# Mutational analysis of a minibinder against 2,5-diketo-D-gluconate reductase B from Halobacteria

Target sequence: MSLDLPDIGFGTSGAKGHECADAVWTALDAGYRLVDTAQMYDNEPAVGAGIRLSEVAREDIVLASKILPDNLGYEDAKRSSEESLERLGVAESRSDSSASQNASRSGDVDAVDLLYVHWPTGAYDPEESLRALQELHEEGVARNVGVSNFTPELLDEAREILDIDIAAHQVECHPLFPQDELRAYADEHGHTLVGYCPLGQGEIFDTPELREVAERHDTTVAAVCIAWAVEKGVVPIPQSTDADHIRANREATDLELTEEDVATIDGIEDEERLIDPDAAAWNQ

Starting binder: MSEEKRRLERIIKREVRELHREAQEEEGLSKREKVKLFRRSAGIFAVDLADYTLEERKRRGRDEESEQVEIYNFIFDEVQELVEELQERILR

Predicted starting complex, target first:
Amino acid sequence: MSLDLPDIGFGTSGAKGHECADAVWTALDAGYRLVDTAQMYDNEPAVGAGIRLSEVAREDIVLASKILPDNLGYEDAKRSSEESLERLGVAESRSDSSASQNASRSGDVDAVDLLYVHWPTGAYDPEESLRALQELHEEGVARNVGVSNFTPELLDEAREILDIDIAAHQVECHPLFPQDELRAYADEHGHTLVGYCPLGQGEIFDTPELREVAERHDTTVAAVCIAWAVEKGVVPIPQSTDADHIRANREATDLELTEEDVATIDGIEDEERLIDPDAAAWNQ
Amino acid sequence: MSEEKRRLERIIKREVRELHREAQEEEGLSKREKVKLFRRSAGIFAVDLADYTLEERKRRGRDEESEQVEIYNFIFDEVQELVEELQERILR
């Protein structure tokens, strides 16, 4: 059974303190229902703050976090994930005005909806790390589990070790790095591809094909990038602390690309991987 | 820490009630818009108070992870309780 992710999520990398809390609050107000953070971002308390003071009920939000590479040993994965829950403070609000709110604040184990292996680096050991991840799921710390920055070979290995499904695989994905192989893999095995850097950090906005499609729709290249990801069945998680960009990115999921638009974008021959650390699995 | 929590509670009650009053006084906003403003302002205040408190504790050598998380959550729990109580007065 796969996790039912919204068409778009809100990325929080690079945001901290009250700016992060405000950005999360703004995203939820604008209609985002997936919020993505990580131990590595050093912003989990601020993300939790944005959620707690939102009018959106916790149960309607998919909250994702990620285990830091240095915490991927068995004991550290278990301990640090519990600490993530505490930093996020994800207990349901009792004052939510929704008539159909779920059980009391004290009735259920606090949980994230999705917990990832962030990078298969550092202390990552498939047997220890994935066993810890599976036990965190079984213990109710994570309702679903995922991986990030894996290769097909690493995904095969993880599927052999885990007794539970991988719900999501998070990788860089945008029109100049469309992940054809990993998208096909996700379709074959029934998990969701979540795309980070869906706007190519702005570096891809001068691409003629993207500009052409944006002009056809009298919109921005950013909106085209988001609509393209959604059309491909990828869940983009754009990040911003600018309220106008947060709202515009959310609205971009309403943009309907024609078959001609998609063919124009898919015809781009240039590829550009933007997040490419030496330690990444694909560089080994 | 008990004394610190009492001080924090007093600060929170004073400041959140002021933010509530300021939001209620905004002309040109609907009741729903006033609630959104109040919640946003209180959230920003809570983060700022938490960051300030933890920085002060760090300066005094009090930076154990469990204690920091406890203080952070105390501040947010207290703010959230007041916000939820007071926002209903805006909606009346």
């Amino acid at each position: 059974m796969s996790l039912d992710l919204p068409d778009i999520g809100f990325g929080t990398s690079g945001a901290k303190g009250h700016e992060c809390a405000d950005a999360v609050w703004t995203a939820l107000d604008a209609g985002y229902r997936l919020v993505d953070t990580a131990q590595m971002y050093d912003n989990e308390p601020a993300v939790g703050a944005g959620i707690r003071l939102s009018e959106v009920a916790r149960e309607d939000i998919v909250l994702a976090s990620k285990i830091l590479p240095d915490n991927l040993g068995y004991e550290d994965a278990k301990r640090s994930s519990e600490e993530s829950l505490e930093r996020l403070g994800v207990a349901e609000s009792r004052s939510d005005s929704s008539a159909s709110q779920n059980a009391s604040r004290s009735g259920d184990v606090d949980a994230v909806d999705l917990l990832y292996v962030h990078w298969p680096t550092g202390a990552y050991d498939p047997e220890e790390s994935l066993r810890a991840l599976q036990e965190l799921h079984e213990e109710g710390v994570a309702r679903n589990v995922g991986v990030s920055n894996f290769t097909p070979e690493l995904l095969d290995e993880a599927r052999e070790i885990l007794d539970i499904d991988i719900a999501a695989h998070q990788v860089e994905c945008h029109p100049l790095f469309p992940q054809d192989e990993l998208r096909a893999y996700a379709d074959e095995h029934g998990h969701t591809l979540v795309g980070y850097c869906p706007l190519g950090q702005g570096e891809i906005f001068d691409t003629p094909e993207l500009r052409e499609v944006a002009e056809r729709h009298d919109t921005t290249v950013a909106a085209v990038c988001i609509a393209w990801a959604v059309e491909k069945g990828v869940v983009p998680i754009p990040q911003s602390t600018d309220a106008d960009h947060i709202r515009a990115n959310r609205e971009a999921t309403d943009l309907e690309l024609t078959e001609e638009d998609v063919a124009t974008i898919d015809g781009i021959e240039d590829e550009e991987r933007l997040i490419d650390p030496d330690a990444a699995a694909w560089n080994q | 820490m008990s004394e610190e929590k009492r001080r924090l509670e007093r600060i929170i009650k004073r400041e959140v009630r002021e933010l509530h009053r300021e939001a209620q006084e905004e002309e040109g906003l609907s009741k729903r818009e006033k609630v959104k403003l109040f919640r946003r302002s209180a959230g920003i205040f809570a983060v700022d108070l938490a960051d300030y408190t933890l920085e002060e504790r760090k300066r005094r050598g009090r930076d154990e992870e469990s204690e920091q998380v406890e203080i952070y959550n105390f501040i947010f729990d207290e703010v959230q309780e007041l916000v939820e109580e007071l926002q209903e007065r805006i909606l009346r």

All structures and binding effects described here are computed predictions rather than measurements.

## Helix 2 and the preceding loop

Trial 1 evaluates V47W, and the predicted verdict is a gain. Val47, on the binder's helix 2, packs against target Gly17 and His18. The larger indole keeps both contacts and extends to Ala46 and Ala49 on a target helix. Elsewhere, binder Tyr72 gains a hydrogen bond to the backbone of target Pro45, while binder Asp48 loses its hydrogen bond to His18 and binder Arg40 stops packing on Asp22. The added nonpolar coverage probably outweighs these losses. The V47W design becomes the incumbent, the best so far.

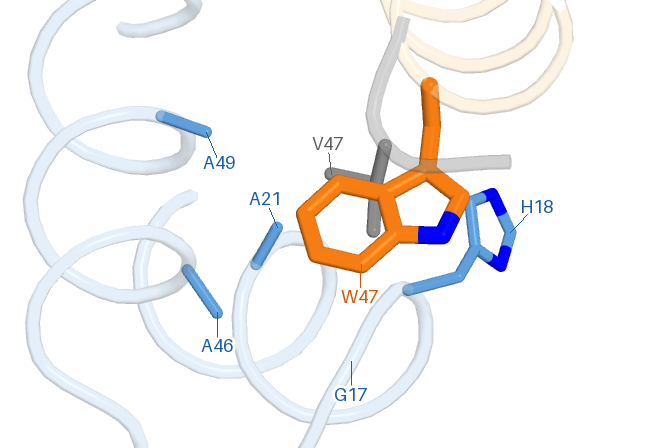
V47W near target Gly17, His18, Ala46 and Ala49, with the old side chain in gray, the new one in orange and target residues in blue. The close-ups each come from a single predicted structure, whose polar contacts are dashed; the text follows the consensus of the predictions, so the two can differ.

In trial 2, the R32E variant is predicted to bind worse than the incumbent. Binder Arg32, on helix 2, forms a salt bridge with Glu55 in a target loop, whereas Glu32 makes only marginal contact there. Replacing an ion pair with two like charges is the likely cause, and new packing of binder Lys36 on Glu55 does not make up for it. Arg32 is retained.

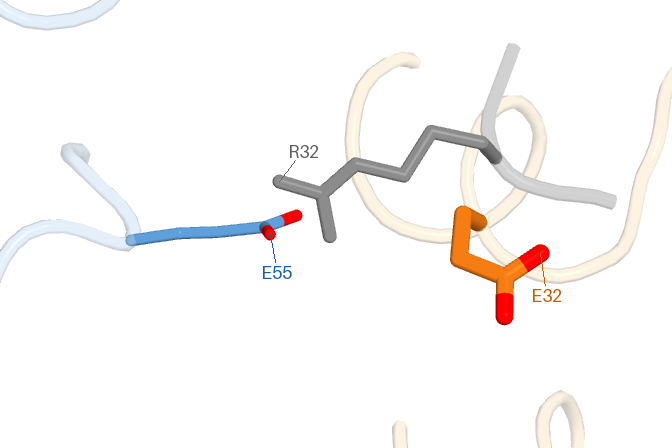
R32E beside target Glu55.

Introducing S30T in trial 3 produces no shift in predicted binding. Neither serine nor threonine at this binder loop position makes a persistent contact with the target, so the extra methyl group has little to act on. The incumbent stands.

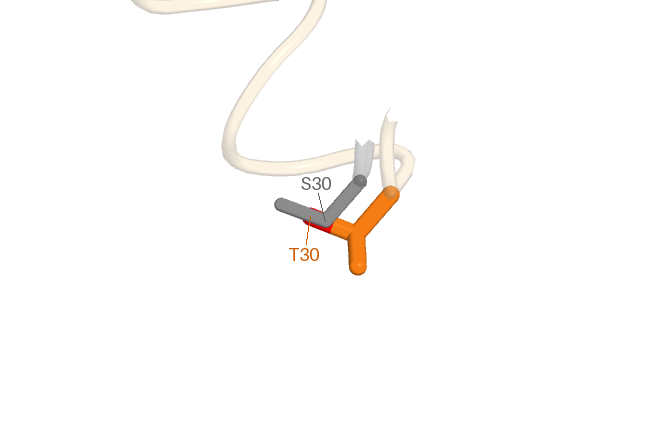
S30T, with no target residue near enough to be drawn.

## Contacts along helices 2 and 3

For R39I/R40Q/V69I/Y72K, trial 4, the prediction is much weaker binding, and the variant cannot be placed reliably on the target. In the incumbent, Arg39 hydrogen-bonds to the backbone of target Arg52, Leu53 and Ser54 and packs on Glu55, while Arg40 lies against target Trp25. On helix 3, Val69 packs on target Glu86 and Arg87, and Tyr72 both packs on Pro45 and bonds to its backbone. An isoleucine side chain cannot donate the hydrogen bonds of Arg39, and lysine lacks the ring of Tyr72, but the effects of the four mutations cannot be separated. None is kept.

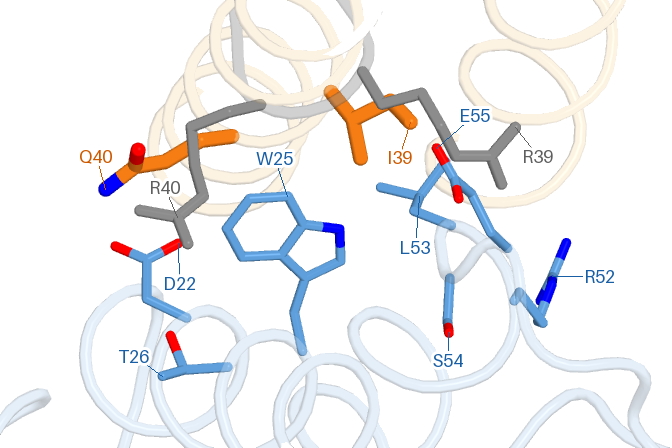
R39I and R40Q near target Trp25, Arg52, Leu53, Ser54 and Glu55.

Given D77S in trial 5, the binder is expected to bind worse. Asp77, on helix 3, forms a salt bridge with target Arg52. Serine still hydrogen-bonds to that arginine but carries no charge, and the lost electrostatic attraction plausibly explains the decline in this background. Asp77 stays.

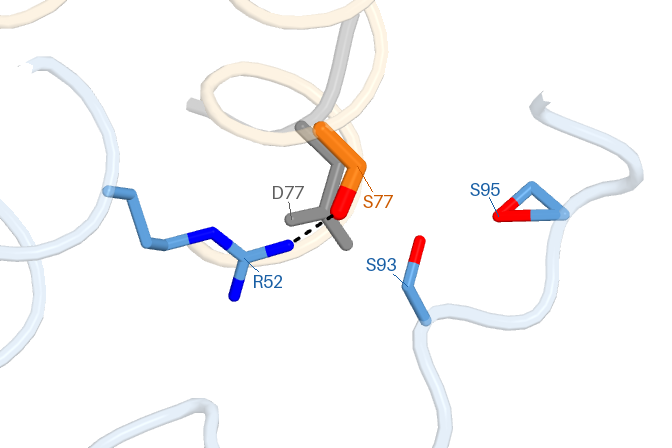
D77S near target Arg52, Ser93 and Ser95.

## The C-terminus

Trial 6 evaluates R92A, with a neutral predicted verdict. The binder's C-terminal residue has no lasting contact with the target as either arginine or alanine, which suggests that its charge and length matter little to the interface. The mutation is not carried forward.

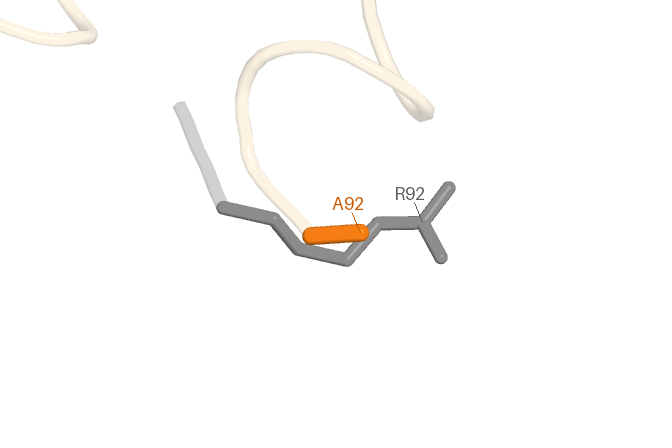
R92A, with no target residue within drawing range.

## The face opposite target Trp25 and Leu53

In trial 7, the R32P/R39N/R40K/G43A variant is predicted to bind far worse, and no dependable binding arrangement emerges. The mutations replace the binder arginines that pair with target Glu55, engage the backbone of residues 52–54 and pack on Trp25. They also add a methyl group at Gly43, which only grazes target Leu53. Proline may disturb helix 2, and asparagine is probably too short to substitute for Arg39, but no single mutation can be held responsible. The incumbent is unchanged.

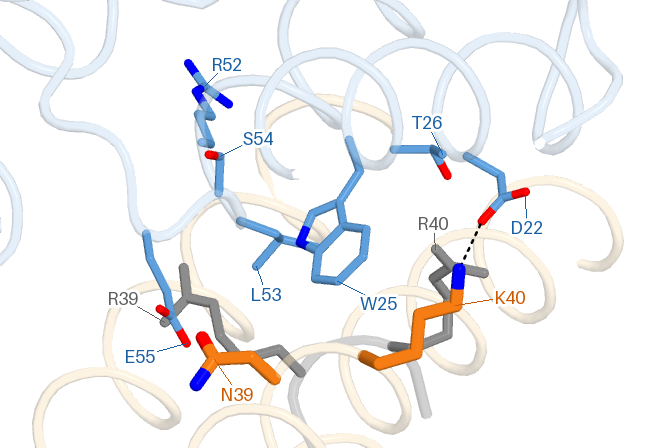
R39N and R40K near target Asp22, Trp25 and residues 52–55.

Introducing R39D alone, in trial 8, brings a large decline in predicted binding and leaves the binder's position unresolved. Arg39 reaches the backbone where a target helix gives way to a loop. Carbonyl oxygens at such helix ends are well suited to a positively charged hydrogen-bond donor. Aspartate is short, cannot donate these bonds and would bring a negative charge near target Glu55. This result suggests that losing Arg39 could have been enough to undermine the variants in trials 4 and 7. Arg39 is retained.

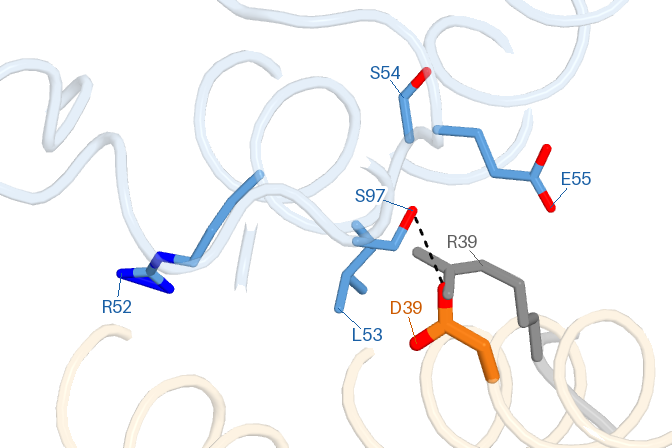
R39D beside target Arg52, Leu53, Ser54 and Glu55.

For R39K/R40S/V69L/D77L, trial 9, predicted binding is greatly weakened, again without a credible complex. Lysine preserves the charge of binder Arg39 but not the branched guanidinium group that can serve several acceptors at once. The set also shortens the side chain facing target Trp25, enlarges the one facing Glu86 and Arg87, and removes the acid that pairs with Arg52. Whether lysine alone would be tolerated remains open. All four mutations are discarded.

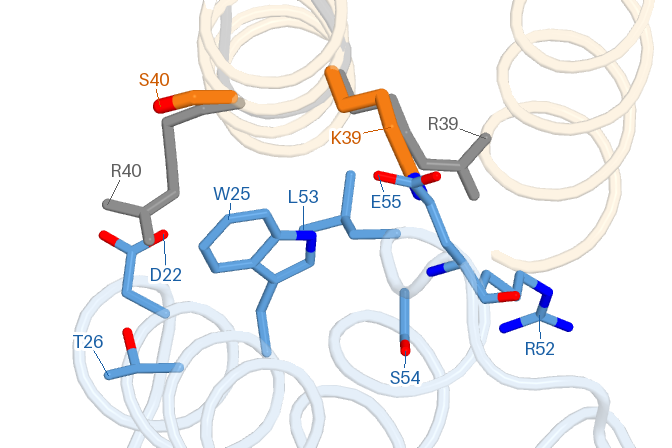
R39K and R40S, superimposed on the incumbent's pose, near target Trp25 and residues 52–55.

Given K36R in trial 10, the binder is expected to bind no differently. Lys36 packs on target Trp25 and forms a salt bridge with Asp29, whereas Arg36 loses both interactions and only brushes Glu55. The contacts do not explain why this costs so little. Lys36 stays.

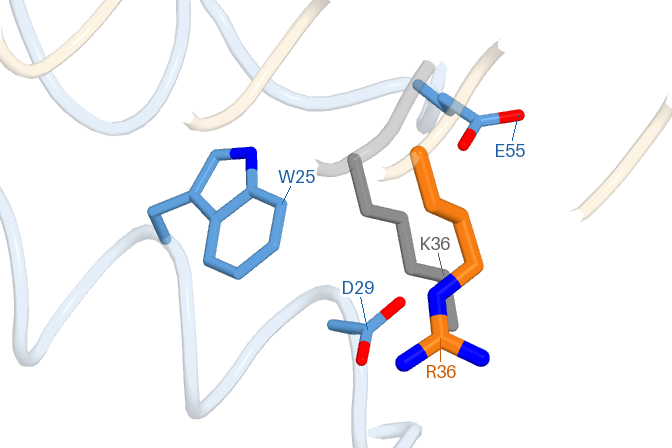
K36R near target Trp25, Asp29 and Glu55.

Trial 11 evaluates G43L, and the predicted verdict is a large gain. Binder Gly43 has no side chain and scarcely reaches target Leu53. Leucine packs against Ala21, Trp25, Ala49, Gly50 and Leu53, a nonpolar patch shared by two target helices. Filling this space probably buries hydrophobic surface, and leucine also favors a helical backbone more than glycine does. Binder Trp47 and Val83 gain packing on target Pro45 and Leu53, respectively, while Arg39 gives up its bond to the Arg52 backbone. This variant becomes the incumbent.

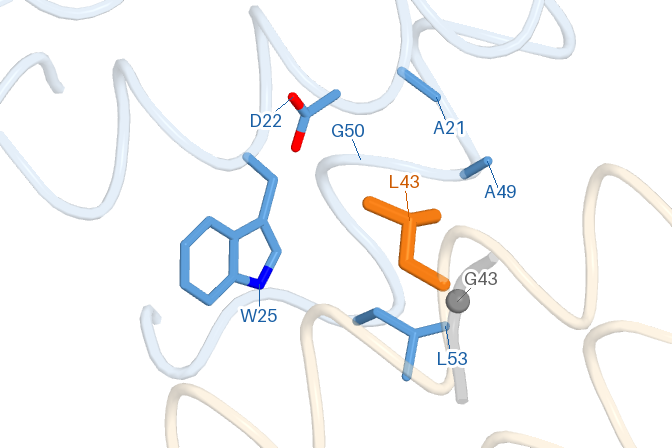
G43L among target Ala21, Trp25, Ala49, Gly50 and Leu53.

In trial 12, the L43W variant is predicted to bind far worse and cannot be positioned with confidence. The rigid indole is probably too bulky for the space that leucine occupies between target Ala21, Trp25, Ala49, Gly50 and Leu53. Together, glycine, leucine and tryptophan point to a pocket that rewards filling but has limited room. Leu43 is retained.

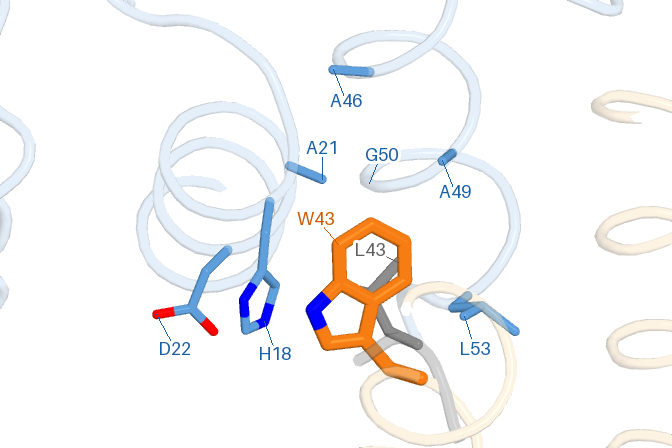
L43W near target Ala21, Ala49, Gly50 and Leu53.

## Helix 1

Introducing E9L in trial 13 leaves predicted binding essentially where it was. Position 9 lies on the binder's first helix, and neither glutamate nor leucine engages the target consistently. Added hydrophobicity appears to offer nothing without a target surface to cover, and Glu9 stays.

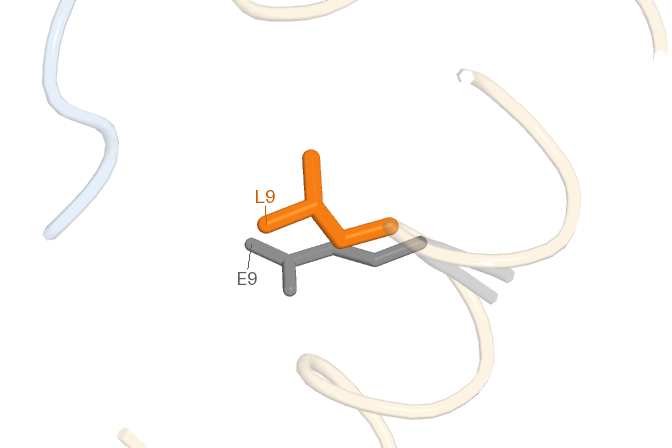
E9L, with no target residue close enough to be shown.

## Around target Ala49 and Arg52

For W47V/V69T/F76V/Q80R, trial 14, predicted binding improves relative to the incumbent. Restoring binder Val47 keeps the contacts with target Gly17 and His18 but gives up Pro45 and Ala46. On helix 3, Thr69 packs on Glu86 and Arg87, where valine now reached only Glu86. Val76 keeps the contact that phenylalanine made with Ala49 and exchanges Leu53 for Arg52. Arg80 packs on Arg52 and Leu53 but lacks glutamine's hydrogen bond to the Arg52 backbone. Binder Tyr72 also moves its backbone hydrogen bond from target Pro45 to Ala46, and binder Asp48 gains packing on His18.

With Leu43 in place, smaller residues at 47 and 76 may let the helices settle more comfortably against the target. No mutation is isolated, however, so the gain belongs to the set, which is carried forward as the new incumbent.

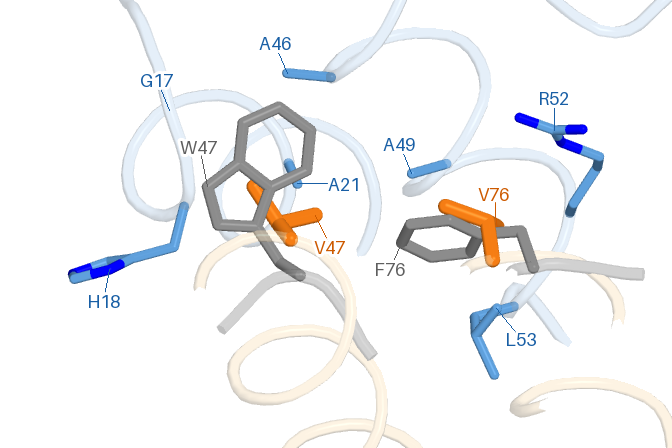
W47V and F76V near target Gly17, His18, Ala46, Ala49, Arg52 and Leu53.

Given D77S in this background, trial 15, the binder is expected to bind about as well as the incumbent. As in trial 5, the salt bridge to target Arg52 becomes a hydrogen bond. This time binder Arg80 gains a hydrogen bond to the Arg52 backbone, which may compensate, although binder Tyr72 loses its bond to Ala46. The cost of removing the charge thus seems to depend on the surrounding residues. Asp77 is kept.

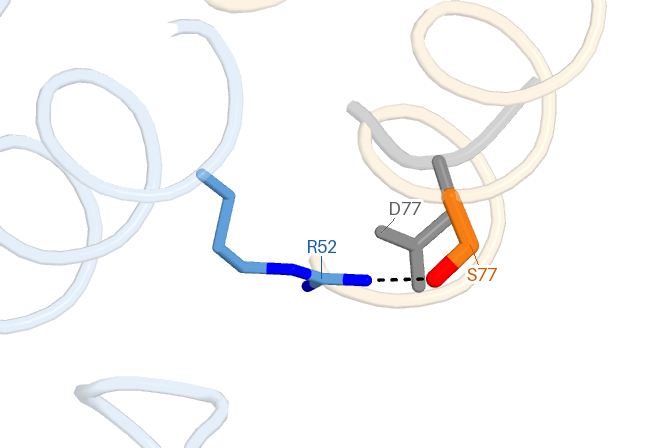
D77S beside target Arg52.

## The resulting design

The best design overall is that of trial 14, which differs from the start by G43L/V69T/F76V/Q80R. It is predicted to bind far better than the starting binder, with a confidently modelled interface.

Final binder: MSEEKRRLERIIKREVRELHREAQEEEGLSKREKVKLFRRSALIFAVDLADYTLEERKRRGRDEESEQTEIYNFIVDEVRELVEELQERILR

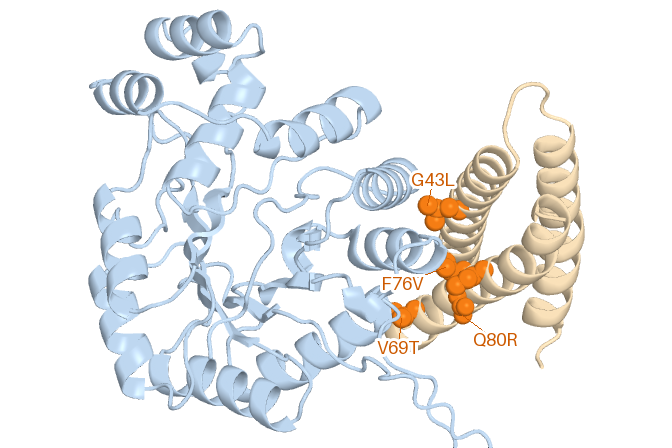
The final complex, with the target in pale blue, the binder in pale orange and side chains that differ from the start as orange spheres.

## What the target asks of a binder

The predictions favor an interface carried by helices 2 and 3, with two binder positions standing out. Position 43 calls for a medium-sized hydrophobic side chain, here leucine, in the pocket formed by target Ala21, Trp25, Ala49, Gly50 and Leu53. Position 39 favors arginine, donating hydrogen bonds to the backbone of target Leu53 and Ser54. Every variant lacking it fares far worse, although only aspartate is tested alone.

Around this core, the predictions favor complementary charges: Arg32 opposite target Glu55 and, depending on context, Asp77 opposite Arg52. The final model also pairs binder Lys36, Arg40 and Glu65 with target Asp29, Asp22 and Arg87, respectively, though the Lys36 bridge appears dispensable. Tryptophan at 47 helps while position 43 is glycine, whereas the best design combines Leu43 with Val47, Thr69, Val76 and Arg80, a set supported only as a group.

The predictions argue against acidic residues at 32 or 39, and against either glycine or a side chain as large as tryptophan at 43. The mutations tried away from the interface, at 9, 30 and 92, offer no predicted benefit.